The surface that the binder covers on dTDP-4-dehydrorhamnose 3,5-epimerase, from the Terrabacteria group, consists mostly of β-strands and their neighbouring loops. A 67-residue minibinder pairs one of its own strands with an exposed strand of the enzyme and lays a helix beside the enzyme's N-terminal segment. All structures and binding effects described here are computed, and it would take experiments to confirm them.

Target sequence: MLIVNFSLGCALLSTRRLGDNRGWFQINFSVRELQEAGLSFDHVEQLNHSYTEHAGVVRGLNYQADPYAQAKVVSCIAGAVYSVGVDITPSSETFGQWCGFQLTPENHQCMYVPRGYAHGFVTLSEKTELQYLTDNVYSHDHAKSIRYDDPNLAIDWTMGGVVRLRPDILSEKNRQAPLLRDAL

Starting binder sequence: MEIELLRKYVTESGDKTLTLTRYRQENGSWVYVIVIRDNKTGKEDIMAMNSRLHNKSFEFNKAYINQ

Structure prediction before any mutation:
Amino acid sequence: MLIVNFSLGCALLSTRRLGDNRGWFQINFSVRELQEAGLSFDHVEQLNHSYTEHAGVVRGLNYQADPYAQAKVVSCIAGAVYSVGVDITPSSETFGQWCGFQLTPENHQCMYVPRGYAHGFVTLSEKTELQYLTDNVYSHDHAKSIRYDDPNLAIDWTMGGVVRLRPDILSEKNRQAPLLRDAL
Amino acid sequence: MEIELLRKYVTESGDKTLTLTRYRQENGSWVYVIVIRDNKTGKEDIMAMNSRLHNKSFEFNKAYINQ
């Protein structure tokens, strides 16, 4: 597994398909390899799966409050997404900064999102499926959101105009989410 | 919006071209964008981050961008 780090805490995890006359084999996740790369993720608590019917749909930004904070390993297993992590750790020198990665089954990329980050994505295709591993359990009472279109975050969800957003398709929780400055 | 080219790199295999650009947001931050083009298909993948630092670059792992 190859890793490309930004200066933020998120990482892009690259894998290889090993092919023969039957098809291919791919290791999507390895606790040992993440640990050898210095990334904190010592066990899998949940494997989660989402389906999104339409392109241009935003889900997020989501996080869980302590003590239910989660690290995530995010994969696109059908279609395509632009997956975004935002540093929401108040003491961080990079607080309020974001990074984004295009994830597809064909580009063999996964995204590591550390604890202290909020996560969201926009679908780039119809019928998109996202899968992600977490190292902590879901807690309804600790699940929180931050406004995806916060002007101070200034996330470009359109990827420079490549994506036509569907803001009419947004969960009520994400629609009602506070700006970052009001959330923490 | 002025897009500034910082670096262009072709992988050793010649299969991919990586283009690093940046632009300034209205809030004063920079957005650094890497576009990875598959030279056989023309398909592009995008990575980005924002930063207040003007001389930030993404580090490329050569093993990642080689076949």
């Amino acid at each position: 597994m190859l890793i490309v780090n930004f200066s933020l805490g998120c990482a892009l995890l690259s894998t290889r398909r090993l092919g023969d006359n039957r098809g291919w084999f791919q290791i999507n996740f390895s606790v040992r390899e993440l640990q050898e790369a210095g990334l904190s993720f010592d066990h899998v608590e949940q494997l989660n799966h989402s389906y999104t019917e339409h392109a241009g749909v935003v889900r997020g930004l989501n996080y869980q409050a302590d003590p239910y904070a989660q690290a995530k390993v995010v994969s696109c297993i059908a279609g395509a997404v632009y997956s975004v992590g935002v540093d929401i750790t108040p003491s961080s020198e990079t607080f309020g900064q974001w990074c984004g990665f295009q994830l597809t089954p064909e580009n063999h990329q996964c995204m590591y999102v550390p604890r202290g980050y909020a996560h969201g994505f926009v679908t780039l295709s119809e019928k998109t499926e996202l899968q992600y591993l977490t190292d902590n359990v879901y807690s309804h009472d600790h699940a929180k959101s931050i406004r995806y279109d916060d002007p101070n975050l200034a996330i470009d969800w359109t990827m420079g105009g490549v994506v036509r957003l569907r803001p009419d398709i947004l969960s009520e929780k994400n629609r009602q989410a506070p700006l970052l400055r009001d959330a923490l | 919006m002025e897009i500034e080219l910082l670096r262009k790199y072709v992988t050793e295999s010649g299969d991919k071209t990586l283009t690093l650009t940046r632009y300034r947001q209205e809030n004063g931050s920079w957005v650094y964008v890497i576009v990875i083009r598959d030279n056989k298909t023309g398909k592009e993948d995008i990575m980005a981050m924002n930063s207040r630092l003007h001389n930030k670059s993404f580090e490329f792992n050569k093993a990642y961008i080689n076949q």

In the starting model, the binder's fourth strand and the loop after it form backbone hydrogen bonds from I46, A48 and N50 to target Q102, G100 and W98, respectively. Binder V31, M47, M49 and F58 cover a hydrophobic patch made of target F6, W98, C99 and F101. To one side, the binder's helix reaches target L2 and I3; to the other, binder Q25 and N27 hydrogen-bond to a target loop.

The first variant carries F60→H in the binder's helix and outperforms the starting design in silico. The phenylalanine has no lasting contact with the target, whereas the histidine rests against target N5, plausibly a better neighbour for a polar ring. The binder also shifts: its M1 and Y23 engage the target loop at D156 and G160, while its D45 leaves target N107 and its I46 leaves target M159. The gain may therefore be partly indirect. H60 is carried forward.

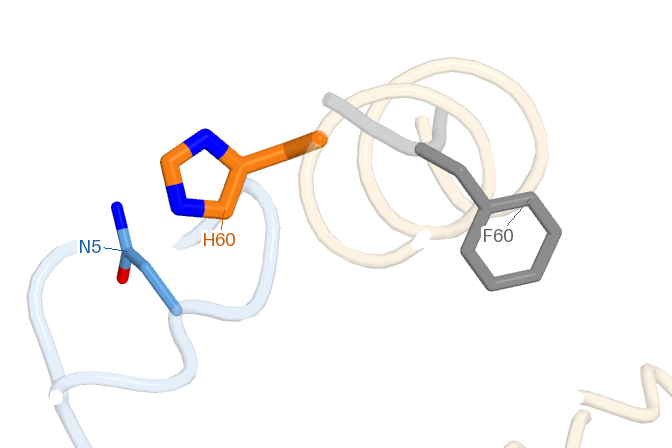
F60→H beside target N5, with the old binder laid onto the new pose, the old side chain gray, the new one orange and target residues blue. Dashes in these pictures mark polar contacts in a single prediction; the description keeps to bonds found in a majority of the models.

Combining M47→Y in the fourth strand with R52→E in the following loop gives a variant that greatly underperforms the best design so far. The tyrosine keeps the methionine's contacts with target L12 and F101 and adds N5, while either residue at position 52 only grazes target Q97. A rigid ring may fit less well than a flexible chain, or the charge reversal may be costly, but the two effects cannot be separated.

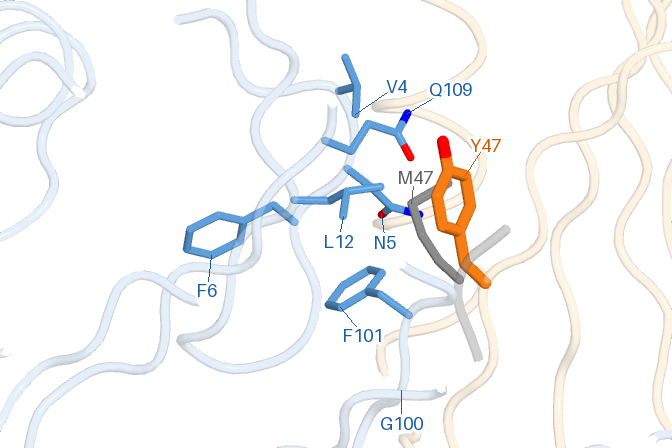
M47→Y among target N5, F6, L12 and F101.

With Y23→L in the second strand, the binder underperforms by a wide margin. The tyrosine lies against target D156 and G160, hydrogen-bonding to the former and to the backbone of the latter. The leucine variant cannot be placed reliably on the target, which suggests that the ring's reach and its hydroxyl help to anchor the binder.

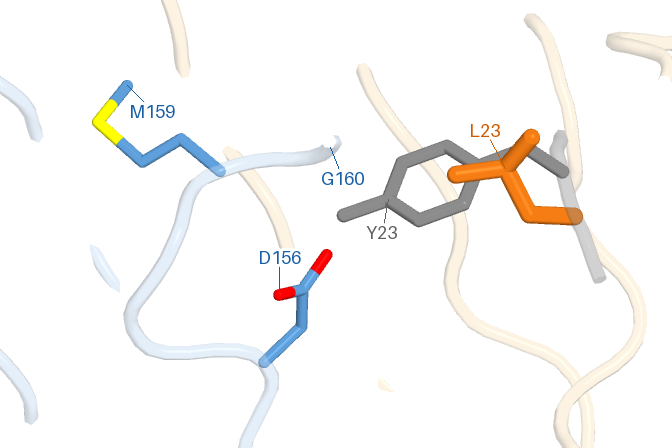
Y23→L with target D156, M159 and G160.

Further along that strand, Q25→V performs on a par with the best design so far. The glutamine's hydrogen bond to the backbone of target A154 gives way to a valine resting on target D156. One contact may compensate for the other, and Q25 stays.

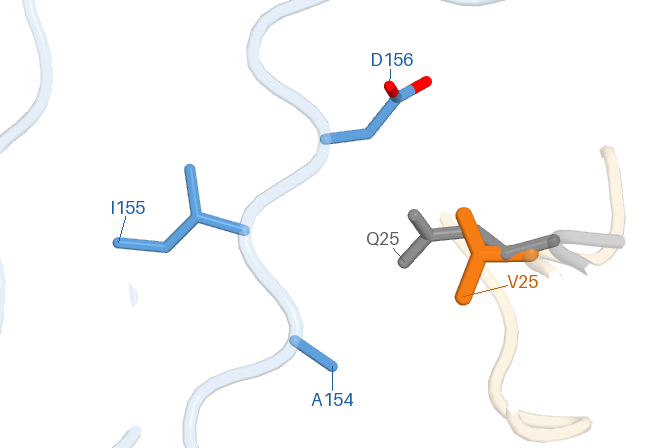
Q25→V near target A154, I155 and D156.

A variant pairing V31→I in the third strand with Y64→E in the helix underperforms in silico. Isoleucine sits on target W98 just as valine does, but the glutamate gives up the tyrosine's packing on target I3 and only brushes V4. Placing a charge beside these nonpolar residues is a likely cause, although neither swap is tested alone.

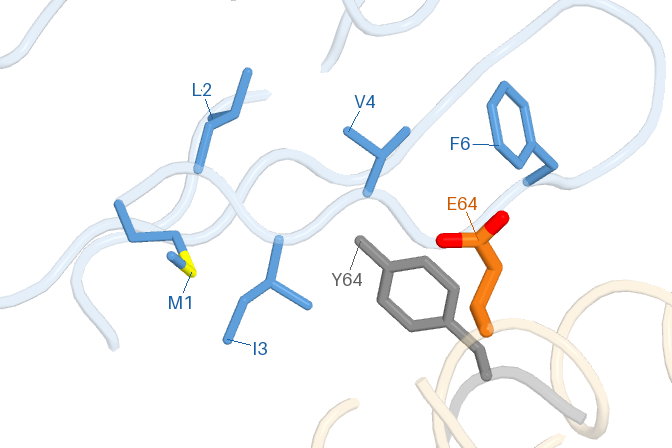
Y64→E beside target L2, I3 and V4.

The single swap Y64→W leaves predicted performance about level. Packing moves from target I3 to V4, consistent with this nonpolar stretch accepting either aromatic ring. The tyrosine is retained.

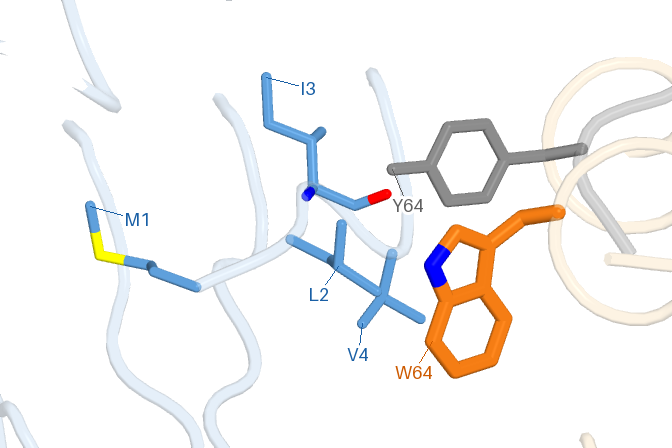
Y64→W alongside target residues M1 to V4.

When M47→L in the fourth strand accompanies Y64→W, the variant underperforms the best design so far. Leucine holds on to target F101 but loses L12, and here the tryptophan makes only a glancing contact with target I3. Since Y64→W alone is neutral, the shorter, branched leucine is the likelier cause, though the swaps may interact.

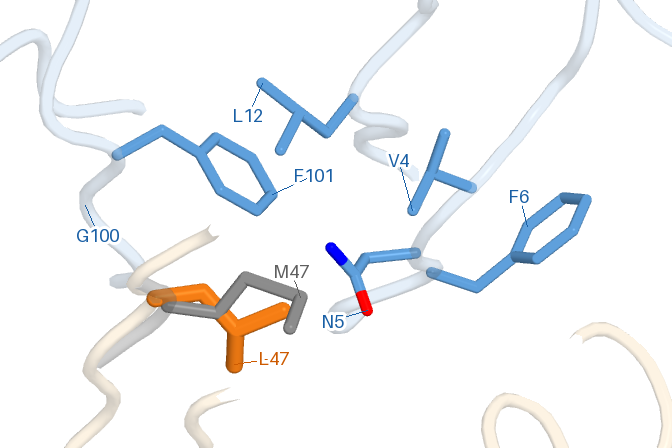
M47→L with target F6, L12 and F101.

Next, A48→E, within the paired fourth strand, underperforms severely in silico. The backbone bond to target G100 survives, but the alanine's contact with target W98 is replaced by packing and a hydrogen bond with target Y82. That new bond probably cannot repay the cost of fitting a longer, charged side chain into aromatic surroundings. Binder M47 also loses touch with target L12.

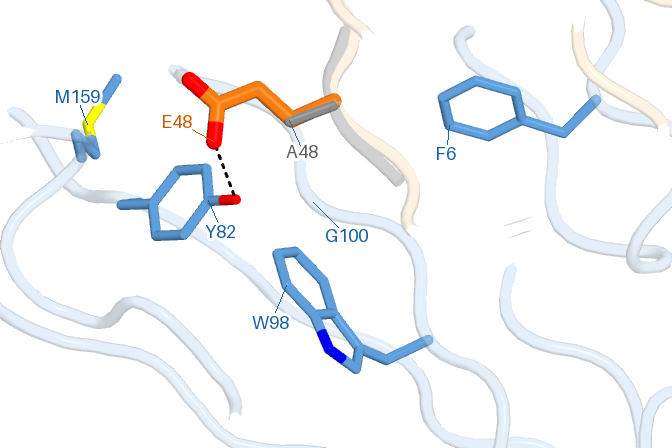
A48→E among target Y82, W98 and G100.

Together, I46→T in the fourth strand and R52→Y in the loop roughly match the best design so far. Threonine, like isoleucine, only skims target G100, F101 and Q102, while the tyrosine settles more closely on target Q97 than the arginine does. The added contact brings no evident net benefit, and neither swap is kept.

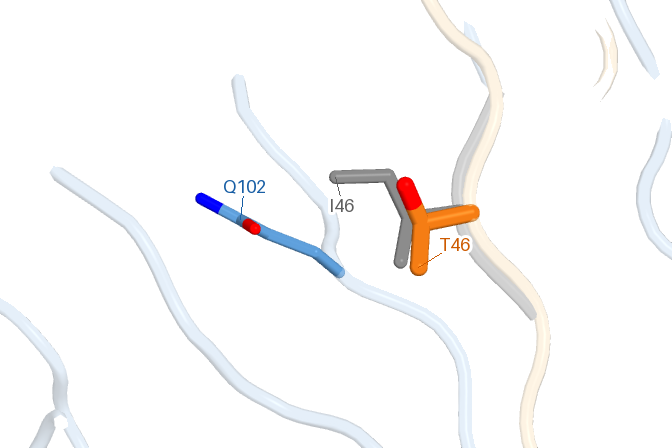
I46→T next to target Q102.

In the helix, S57→L makes no appreciable difference in silico. The serine lies at the fringe of target N5 and F6, whereas the leucine presses against F6 and L8. The binder shifts, so that its N50 and R52 gain contacts with target Q97 and its L53 meets target C99, but its M47 leaves target L12 and its S51 loses a hydrogen bond to target Q97. These changes appear to cancel, and S57 remains.

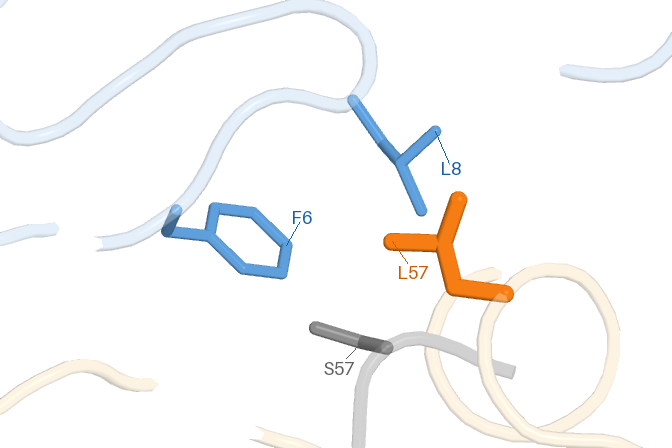
S57→L by target F6 and L8, with the old binder laid onto the new pose.

The variant with H60→R ties with the best design so far. Contact at this helix position moves from target N5 to F6, and binder S57 gains a hydrogen bond to the backbone of target F6. The position seems to accept either of these polar side chains, each large enough to pack, and H60 stays in place.

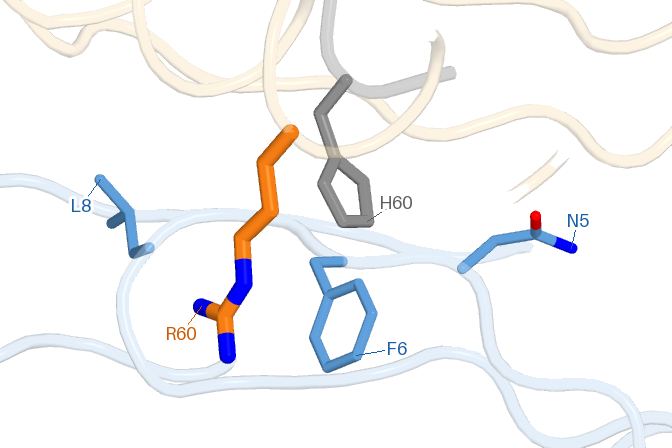
H60→R near target N5, F6 and L8.

Removing a charge from the fourth strand with D45→N leaves performance essentially unchanged. The asparagine preserves the aspartate's hydrogen bond to target Q109, adds one to target N5 and leans on target L12. The contacts do not explain why this fails to help, and the swap is not adopted.

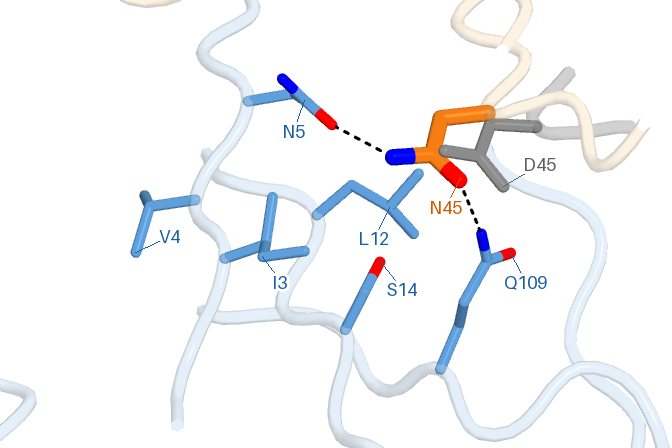
D45→N among target N5, L12 and Q109.

A variant with Y9→H in the first strand and N55→G in the helix outperforms the best design so far in silico. Neither position touches the target consistently, before or after, and the contact gained is a hydrogen bond from binder S57 to the backbone of target F6. That bond also appears with H60→R, without benefit, so it is an incomplete explanation. A subtle adjustment of the binder's fold is possible, but neither swap can be credited alone. Both are carried forward.

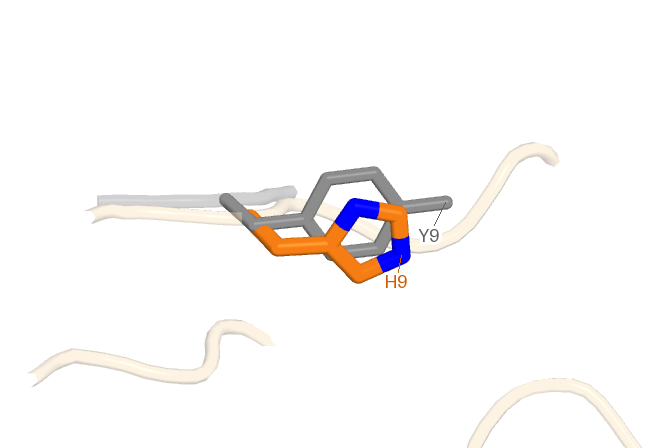
Y9→H, with no target residue close enough to be drawn.

On this new background, reversing the fourth strand's charge with D45→K is neutral in silico. The lysine trades the hydrogen bond to target Q109 for one to N5 and lies against target L12. With acidic, neutral and basic residues all tolerated, charge seems to matter little here, and D45 is retained.

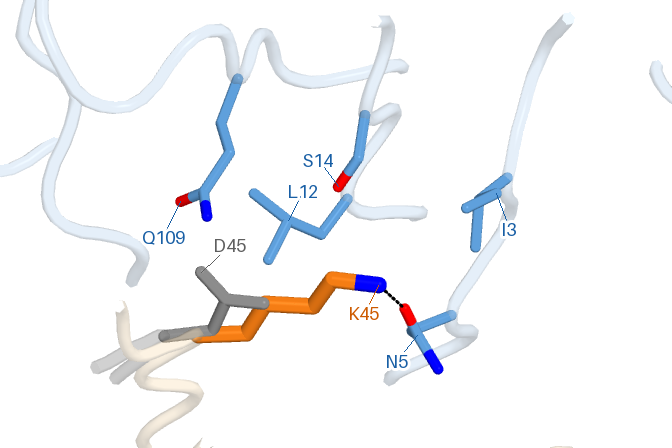
D45→K with target N5, L12 and Q109.

With N61→T in the helix, the variant outperforms the best design so far by a large margin. The asparagine simply rests on target N5, whereas the threonine hydrogen-bonds both to N5 and to the backbone of target V4. Elsewhere, binder I46 regains its backbone pairing with target Q102 and packs against it, and binder M47 reaches target N5. The short hydroxyl-bearing side chain may seat the helix in a way that also lets the strands pair more fully. T61 is kept.

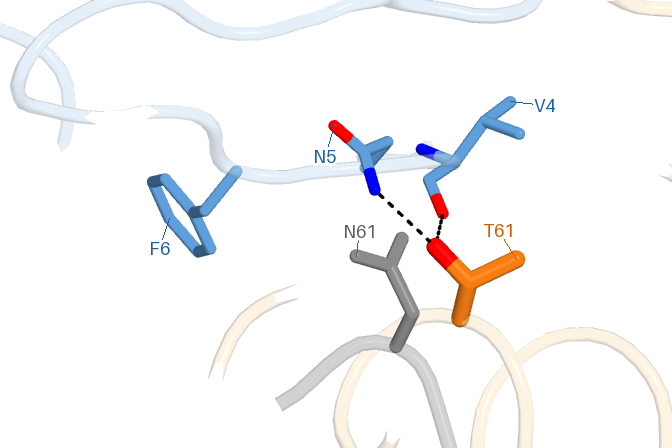
N61→T beside target V4, N5 and F6.

The best design overall thus carries Y9→H, N55→G, F60→H and N61→T. It far outperforms the starting design in silico, and its interface is predicted with confidence.

Final binder sequence: MEIELLRKHVTESGDKTLTLTRYRQENGSWVYVIVIRDNKTGKEDIMAMNSRLHGKSFEHTKAYINQ

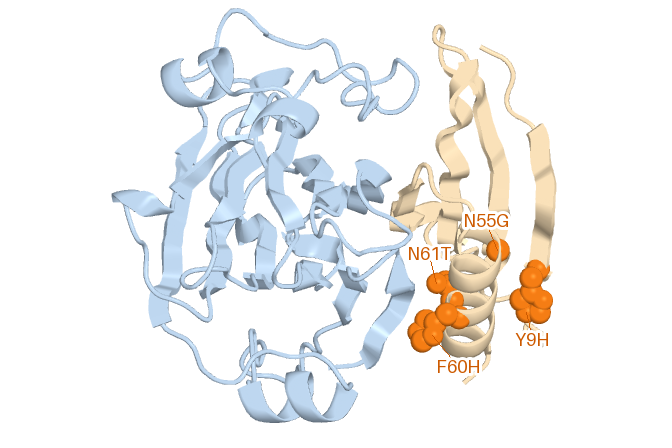
The whole final complex, with the target pale blue, the binder pale orange and the side chains that differ from the start as orange spheres.

The predictions favor a binder that pairs its backbone at positions 46, 48 and 50 with target Q102, G100 and W98 and surrounds that pairing with nonpolar side chains. These include V31 on target W98, M49 on target C99, a small residue at 48 and probably a flexible methionine at 47 spanning target L12 and F101. On one flank, they favor a tyrosine at 23 that both packs and hydrogen-bonds at target D156 and G160. On the other, the target's N-terminal strand is best met by a helix with histidine or arginine at 60, threonine at 61 and an aromatic ring at 64. Binder positions 25, 45 and 57 tolerate the alternatives tried, but new contacts there bring no predicted gain. The changes to avoid are a long, charged residue at 48 and an aliphatic replacement for Y23, along with, less certainly because they come from paired swaps, tyrosine or leucine at 47 and glutamate at 52 or 64.